Replacements in a minibinder against an Agenet domain protein

The target was an Agenet domain-containing protein from the flowering plant group Pentapetalae, or possibly a single domain of it. Its binding site combined acidic loops with aromatic and other hydrophobic side chains from loops, strands and a helix.

Target sequence: MMTPLSSKPKNFKVPLISSTSPKRLTPLMAFNAGDFVEVCSKEEGFLGSYYEATVVAKITRNNQYVVEYKTLVEDDLSVPLREVVAADEVRPPPPHEQPPMRFFCGDRVDAFDNDGWWVGTVCGMNLDEEKYYVYFELFMVGITYHSSKLRVHQDWNKGKWSTSSRY

Starting minibinder, 83 residues: RRNIYYNQFAVLYFVIERVQEKYPDAKLSSFLVEDTKTYYIEIELADDNALDVLKELVKEFPNVSVSKYGGIYYIRIKPVKKQ

This is the structural model for those sequences.
């Protein structure tokens, strides 16, 4: 469905892809329906987790999105879970183009477990089996994962990705 | 709505935060029993506070055990709710 643009001149041509856009419209609500995102819930119990989802709707007056999760389901297990989340709990999917050949002790990683990505620190390795011992500080447990379950942990802050191996 | 009770990591985090908030001097650790895929939280407390903590934990958790060595109580819980 096409939304008519504003009162036009005959041609509206110049796309404004500039960060000089009006300040009151800075991109607090940059995601649109259909976008793939990750939800980093501030709900107790889920800090340090990232769950893959798709934006269903934008609720601009409340700074919220409706998202539909890839892996989480409603209680009856028949349909994907939908949830209203704050805009600051949503980030784009992290870039995939920088996978390392191996991880080192002290590296921050996300481990895929319990249907989502959970941040931990590499504390040991068995390179013959491509396995890493990951310690989860928030719940004080260490678990061994094959490298296929791991990704470099990346932070999204004000539109920028960074790797915070020491923070 | 997410169901915290089906997510072992979320339950562990939730219980640890509650214990640390209520008993900030407690020394905590978590561990996994591989055979049963079961997580436990262990709480180390000096004698003065251990009985009060134990009484509270038994009300909430179905598997609470305690041992004592050298004036320190080691309380071990399974982080699932009763019933």
């Amino acid at each position: 469905m096409m939304t008519p643009l504003s009162s036009k001149p005959k041609n509206f041509k110049v796309p404004l892809i500039s960060s000089t856009s009006p300040k009151r419209l800075t991109p607090l609500m940059a995601f649109n329906a259909g976008d793939f995102v990750e939800v980093c819930s501030k709900e107790e119990g889920f800090l340090g987790s990232y769950y893959e989802a798709t934006v269903v709707a934008k609720i601009t007056r409340n700074n919220q999105y409706v998202v539909e999760y890839k892996t989480l389901v409603e209680d009856d297990l028949s349909v994907p879970l939908r949830e209203v989340v704050a805009a600051d709990e949503v980030r784009p999917p992290p870039p995939h183009e920088q996978p390392p050949m191996r991880f080192f002790c002290g590296d921050r990683v996300d481990a895929f477990d319990n249907d989502g990505w959970w941040v931990g620190t590499v504390c040991g390795m068995n390179l013959d089996e491509e396995k890493y011992y990951v310690y989860f500080e928030l719940f004080m447990v260490g678990i061994t994962y094959h490298s296929s379950k791991l990704r470099v942990h990346q932070d999204w802050n004000k539109g920028k990705w960074s790797t915070s191996s020491r923070y | 709505r997410r169901n915290i009770y089906y997510n072992q990591f979320a339950v562990l985090y939730f219980v640890i935060e509650r214990v640390q908030e209520k008993y900030p001097d407690a020394k905590l650790s978590s561990f996994l029993v591989e055979d049963t895929k079961t997580y436990y939280i262990e709480i180390e407390l000096a004698d003065d506070n251990a009985l009060d903590v134990l009484k509270e934990l038994v009300k909430e958790f179905p598997n609470v055990s305690v041992s004592k060595y050298g004036g320190i109580y080691y309380i071990r819980i399974k982080p699932v709710k009763k019933q």

In the starting model, binder Arg2, Ile4 and Asn7 gathered around target Phe46. The binder's first helix laid Phe9, Leu12, Tyr13 and Ile16 against target Phe139, while binder Ser30 paired backbone to backbone with target Met140.

All structures and outcomes here were computed, and none was measured in a lab. Each variant carried replacements in the binder and was compared with the working design, meaning the best one up to that point.

1. Arg2→Met/Ala10→Tyr ranked far lower than the starting design. Arg2 had formed a salt bridge with target Glu83 and a hydrogen bond with target Tyr69, which methionine could not reproduce. Ala10 had sat against target Gly45 and Phe46, where tyrosine may have been too bulky. The variant had no reliable binding pose, so both explanations were inferences.

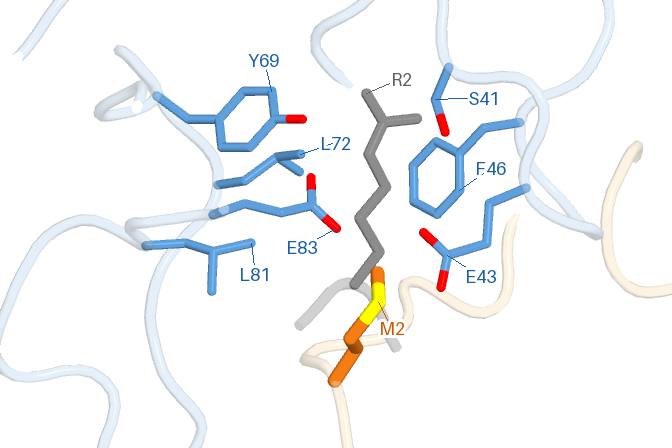
Arg2→Met near target Phe46, Tyr69 and Glu83, with the old side chain gray, the new one orange and target residues blue. Only one of the repeated predictions is pictured each time, with dashes for its possible hydrogen bonds; the text follows the consensus of the predictions, so the two can differ.

2. With Tyr13→Arg/Ile16→Leu, predicted affinity fell sharply. Tyr13 had spanned target Gly45, Leu47, Leu138 and Phe139, and Ile16 had rested on target Phe139 and Met140. The new complex was uncertain. Putting a charge on this nonpolar surface seemed the likelier problem, though leucine's different branching could also have mattered.

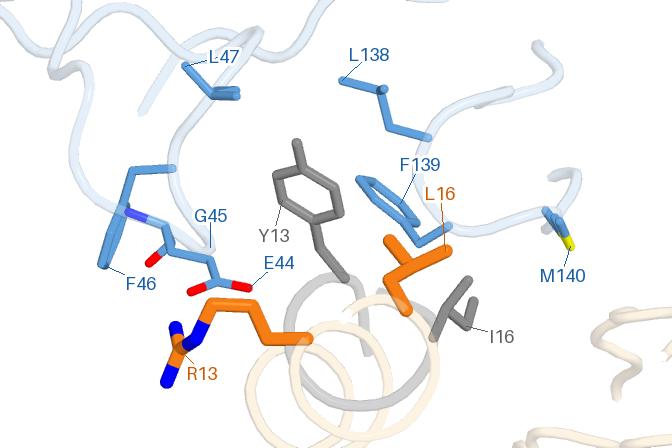
Tyr13→Arg/Ile16→Leu laid onto the earlier pose, near target Leu138, Phe139 and Met140.

3. Arg2→His/Tyr13→Leu was predicted to destabilize the complex severely. No dependable pose emerged. Histidine, shorter and mostly neutral, probably could not keep the salt bridge to target Glu83, while leucine lacked the broad ring that had covered target Leu138 and Phe139.

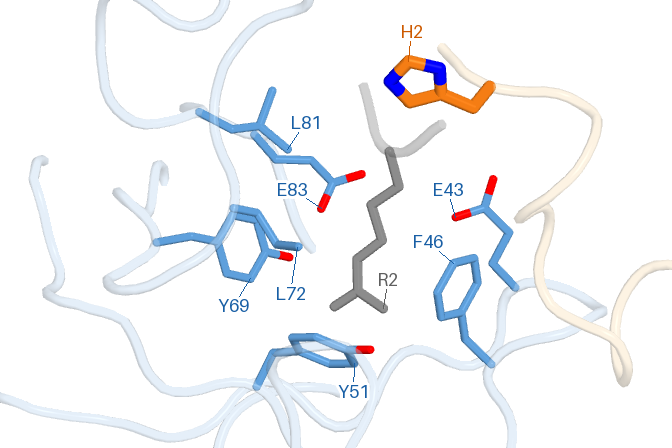
Arg2→His overlaid on the earlier pose, beside target Tyr69, Leu72 and Glu83.

4. Predicted affinity was much lower for Gln8→Glu/Phe9→Arg. Gln8 had hydrogen-bonded to target Asn114 through the backbone, which glutamate could in principle also do. Phe9 had nestled among target Asp113, Trp118, Phe136, Phe139 and Ile143. This largely aromatic pocket probably suited a phenyl ring better than arginine, but the binder could not be placed reliably enough to tell.

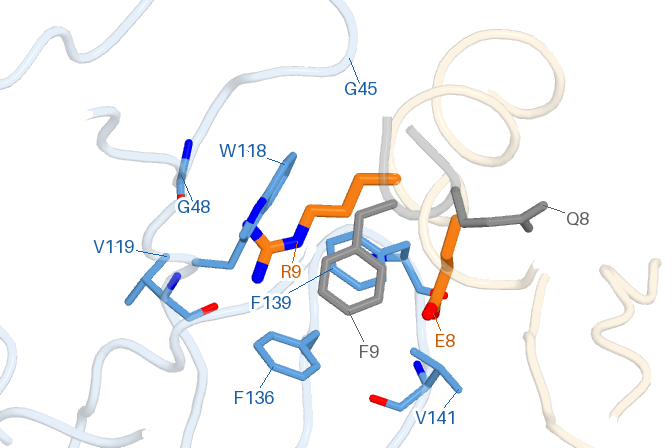
Gln8→Glu/Phe9→Arg on the earlier pose, with target Trp118, Phe136 and Phe139.

5. Ala10→Phe/Glu17→Tyr ranked far lower. It removed a negative charge from beside target Glu44, which looked helpful in itself, yet the binding geometry became uncertain. As in variant 1, a large ring at position 10 may have crowded target Gly45 and Phe46.

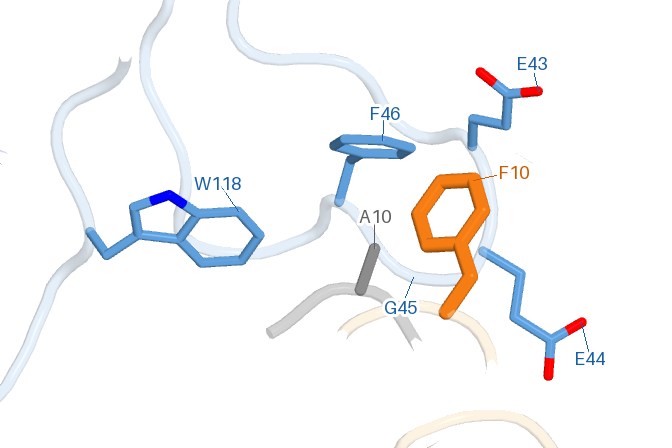
Ala10→Phe superimposed on the earlier pose, by target Glu44, Gly45 and Phe46.

6. Phe9→Pro/Phe31→Asp brought a steep fall in predicted affinity. Proline took the aromatic ring away from target Trp118 and Phe139 and may have distorted the binder's helix. Phe31, in the first strand, had only grazed target Val141, so aspartate there might instead have disturbed the binder's own fold. There was no trustworthy pose to settle it.

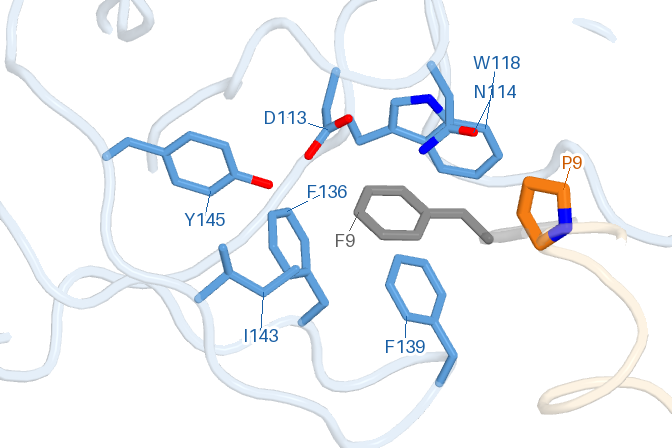
Phe9→Pro placed on the earlier pose, among target Trp118, Phe139 and Ile143.

7. For Ile4→Leu/Phe9→Asn, predicted affinity was far lower. Ile4 had leaned on target Phe46, and leucine was a modest change, whereas small, polar asparagine seemed a poor filler for the pocket that had held Phe9. The new contacts could not be assigned with confidence.

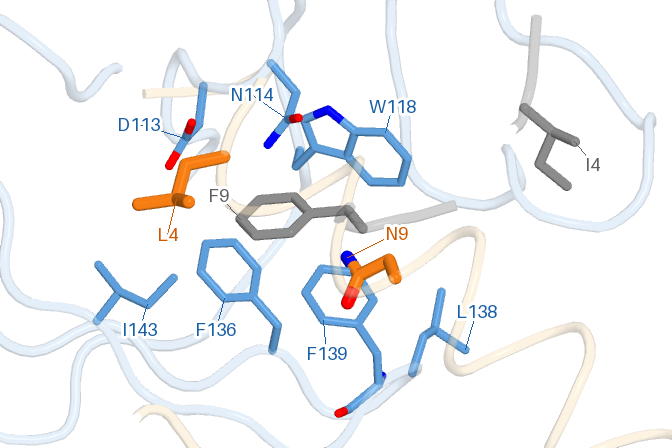
Ile4→Leu/Phe9→Asn on the earlier pose, with target Asn114, Trp118 and Phe139.

8. Arg2→Gly/Asn7→Tyr was predicted to destabilize the complex greatly. Glycine removed the side chain that had reached target Tyr69, Leu72 and Glu83. Asn7 had touched target Phe46 and Asn114 and hydrogen-bonded to target Tyr51, an arrangement tyrosine may have been too large to keep. The binder's position was left unresolved.

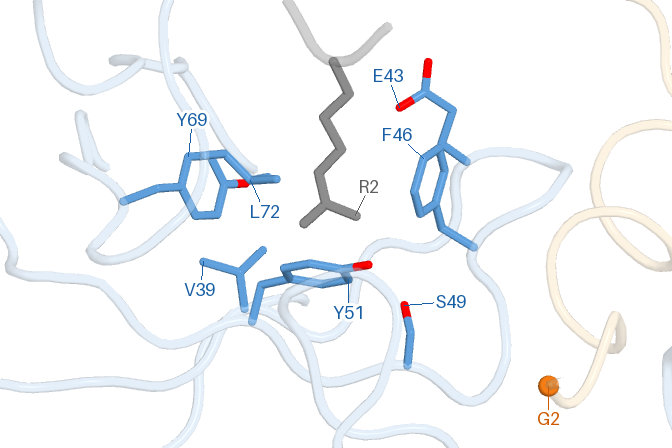
Arg2→Gly overlaid on the earlier pose, near target Phe46, Tyr69 and Leu72.

9. Predicted affinity rose with Tyr6→Lys/Leu12→Met, which became the working design. Tyr6, in the N-terminal loop, had only brushed target Asn114, whereas lysine formed a salt bridge with target Asp75. Met12 kept leucine's contact with target Phe139 and also reached target Val141. Either the charge pairing or the longer, flexible hydrophobic side chain could have supplied the gain.

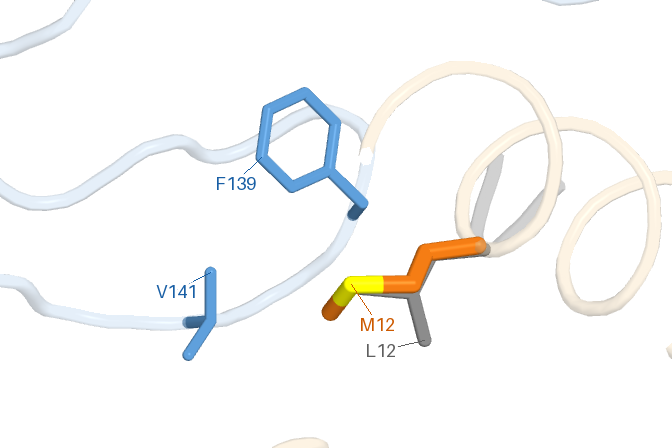
Leu12→Met beside target Phe139 and Val141.

10. Phe9→Met/Met12→Trp ranked far lower than the new working design. No convincing pose was found. Although hydrophobic, methionine lacked the flat ring that had met target Trp118, and tryptophan may have overfilled the space beside target Phe139 and Val141.

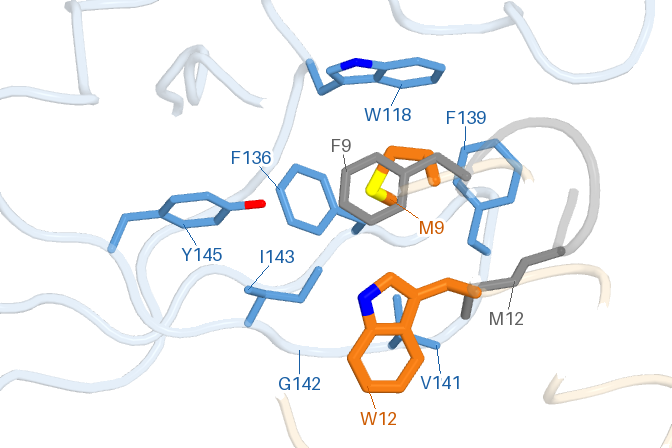
Phe9→Met/Met12→Trp with target Trp118, Phe139 and Val141.

11. With Arg2→Lys/Leu28→Tyr, predicted affinity fell. Lys2 kept arginine's partners and added a hydrogen bond to target Ser41 and a salt bridge to target Glu43. Tyr28, in the first strand, lay against target Met140 as leucine had, and binder Arg18 gained a salt bridge to target Glu44. These contacts did not explain the decline.

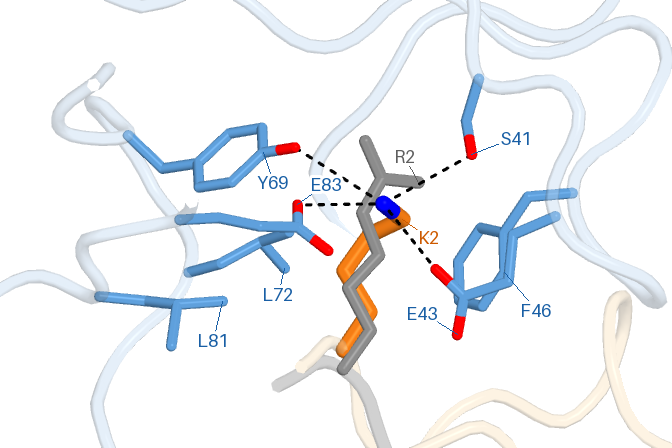
Arg2→Lys among target Ser41, Glu43, Tyr69 and Glu83.

12. Ile16→Tyr/Arg18→Tyr had much lower predicted affinity. Ile16 had fitted against target Phe139 and Met140, while Arg18 had made only glancing contact with target Glu44. Crowding at position 16 or the loss of positive charge near the acidic loop may have contributed, but the modelled pose was too doubtful to say.

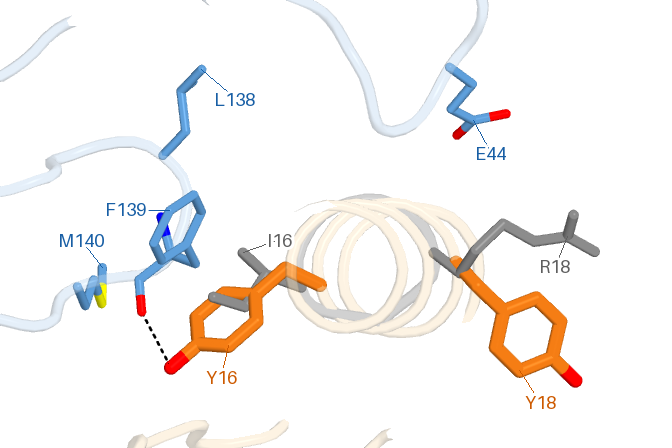
Ile16→Tyr/Arg18→Tyr near target Glu44, Phe139 and Met140.

13. Leu28→Ile/Leu32→Tyr ranked lower. In the binder's first strand, Ile28 only skimmed target Met140, where leucine had sat snugly, although binder Ser30 gained contact with that methionine. Position 32 stayed at the fringe of target Val141. Looser packing by the β-branched isoleucine was one possible cause.

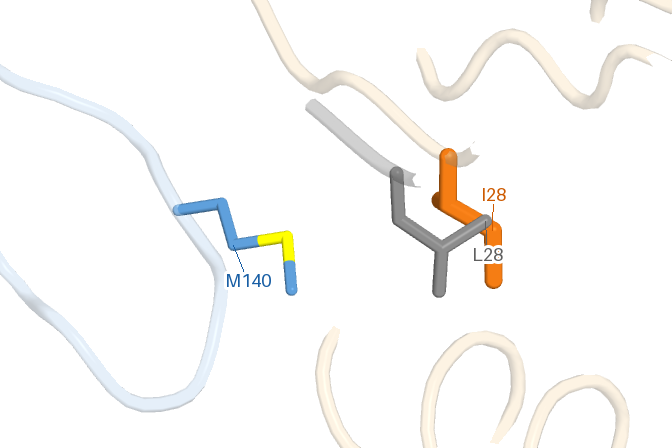
Leu28→Ile next to target Met140.

14. Glu17→Lys/Leu45→Met was predicted to stabilize the complex greatly and was carried forward. Glu17 had faced the like charge of target Glu44, and lysine turned that into a salt bridge. Binder Tyr13 also gained a hydrogen bond and packing with Glu44, and binder Arg2 reached target Tyr51, while Phe9 lost contact with target Phe136 and Tyr13 with target Leu47. Binder position 45, in a loop, had no consistent target contact before or after. The charge reversal was therefore the likelier cause, though it was not tested alone.

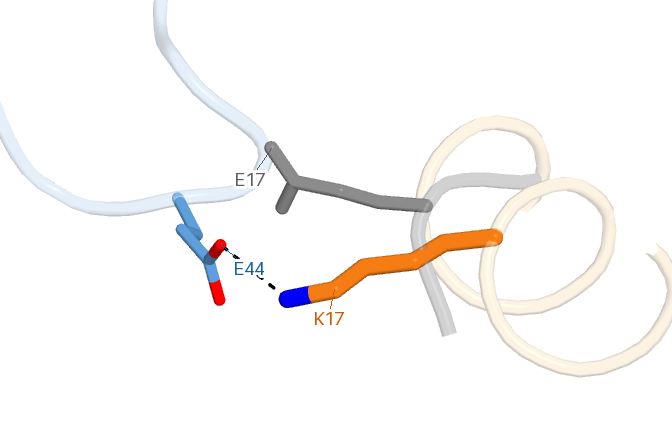
Glu17→Lys beside target Glu44.

15. Predicted affinity rose sharply with Ile4→Pro/Glu42→Lys, and both replacements were kept. Pro4 rested on target Phe46 as isoleucine had, and position 42, in the second strand, made no lasting target contact in either form. Binder Arg2 gained a hydrogen bond to target Ser41 and traded target Tyr51 for Leu81. Binder Leu28 settled against target Met140, while binder Ala10 lost touch with Phe46. Proline may have stiffened the loop, and lysine may have suited the site's negative charge from a distance, but the contacts did not clearly account for so large a gain.

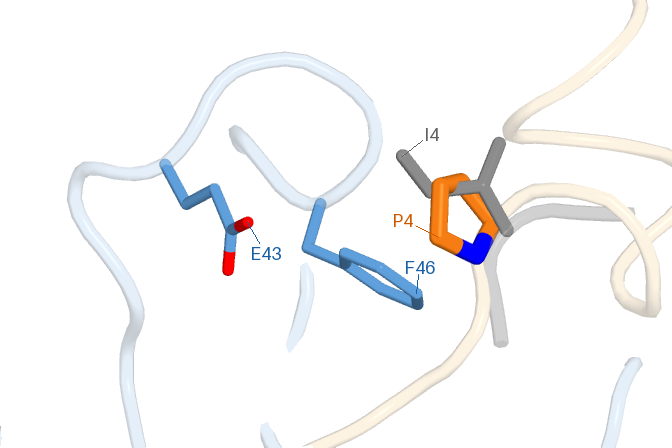
Ile4→Pro near target Glu43 and Phe46.

The best design overall was variant 15, which carried Ile4→Pro/Tyr6→Lys/Leu12→Met/Glu17→Lys/Glu42→Lys/Leu45→Met. It ranked far higher than the start, and its interface was predicted with confidence.

Final sequence: RRNPYKNQFAVMYFVIKRVQEKYPDAKLSSFLVEDTKTYYIKIEMADDNALDVLKELVKEFPNVSVSKYGGIYYIRIKPVKKQ

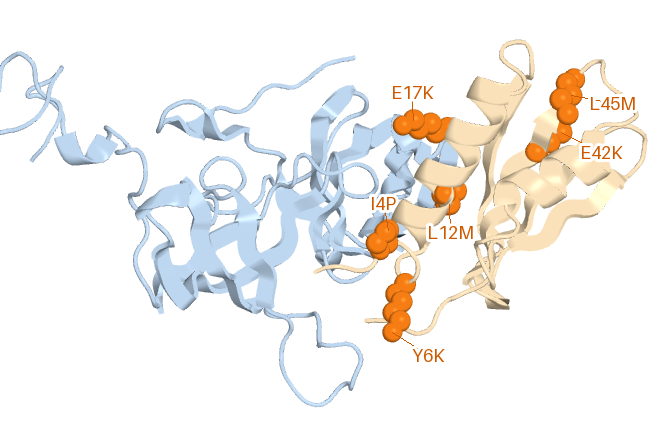
The final complex, with the target pale blue, the binder pale orange and side chains that differ from the start as orange spheres.

The predictions favored a hydrophobic helix face against target Phe139. That meant binder Phe9 in the pocket by target Trp118, Tyr13 across target Gly45 and Leu138, medium-sized Met12 and Ile16, and a small Ala10. In the binder's N-terminal loop, they favored Arg2 reaching target Tyr69 and Glu83, Pro4 on target Phe46, and Asn7 bonded to target Tyr51. On the binder's first strand, Leu28 and the backbone of Ser30 held target Met140. Around this core, positive charge was preferred, with binder Lys6 opposite target Asp75 and Lys17 opposite target Glu44.

The predictions disfavored variants that replaced binder Arg2, Phe9 or Tyr13, or put aromatic rings at positions 10, 12 or 16, and they argued against an acid facing target Glu44. Because replacements always came in pairs, each single-position preference remained an inference.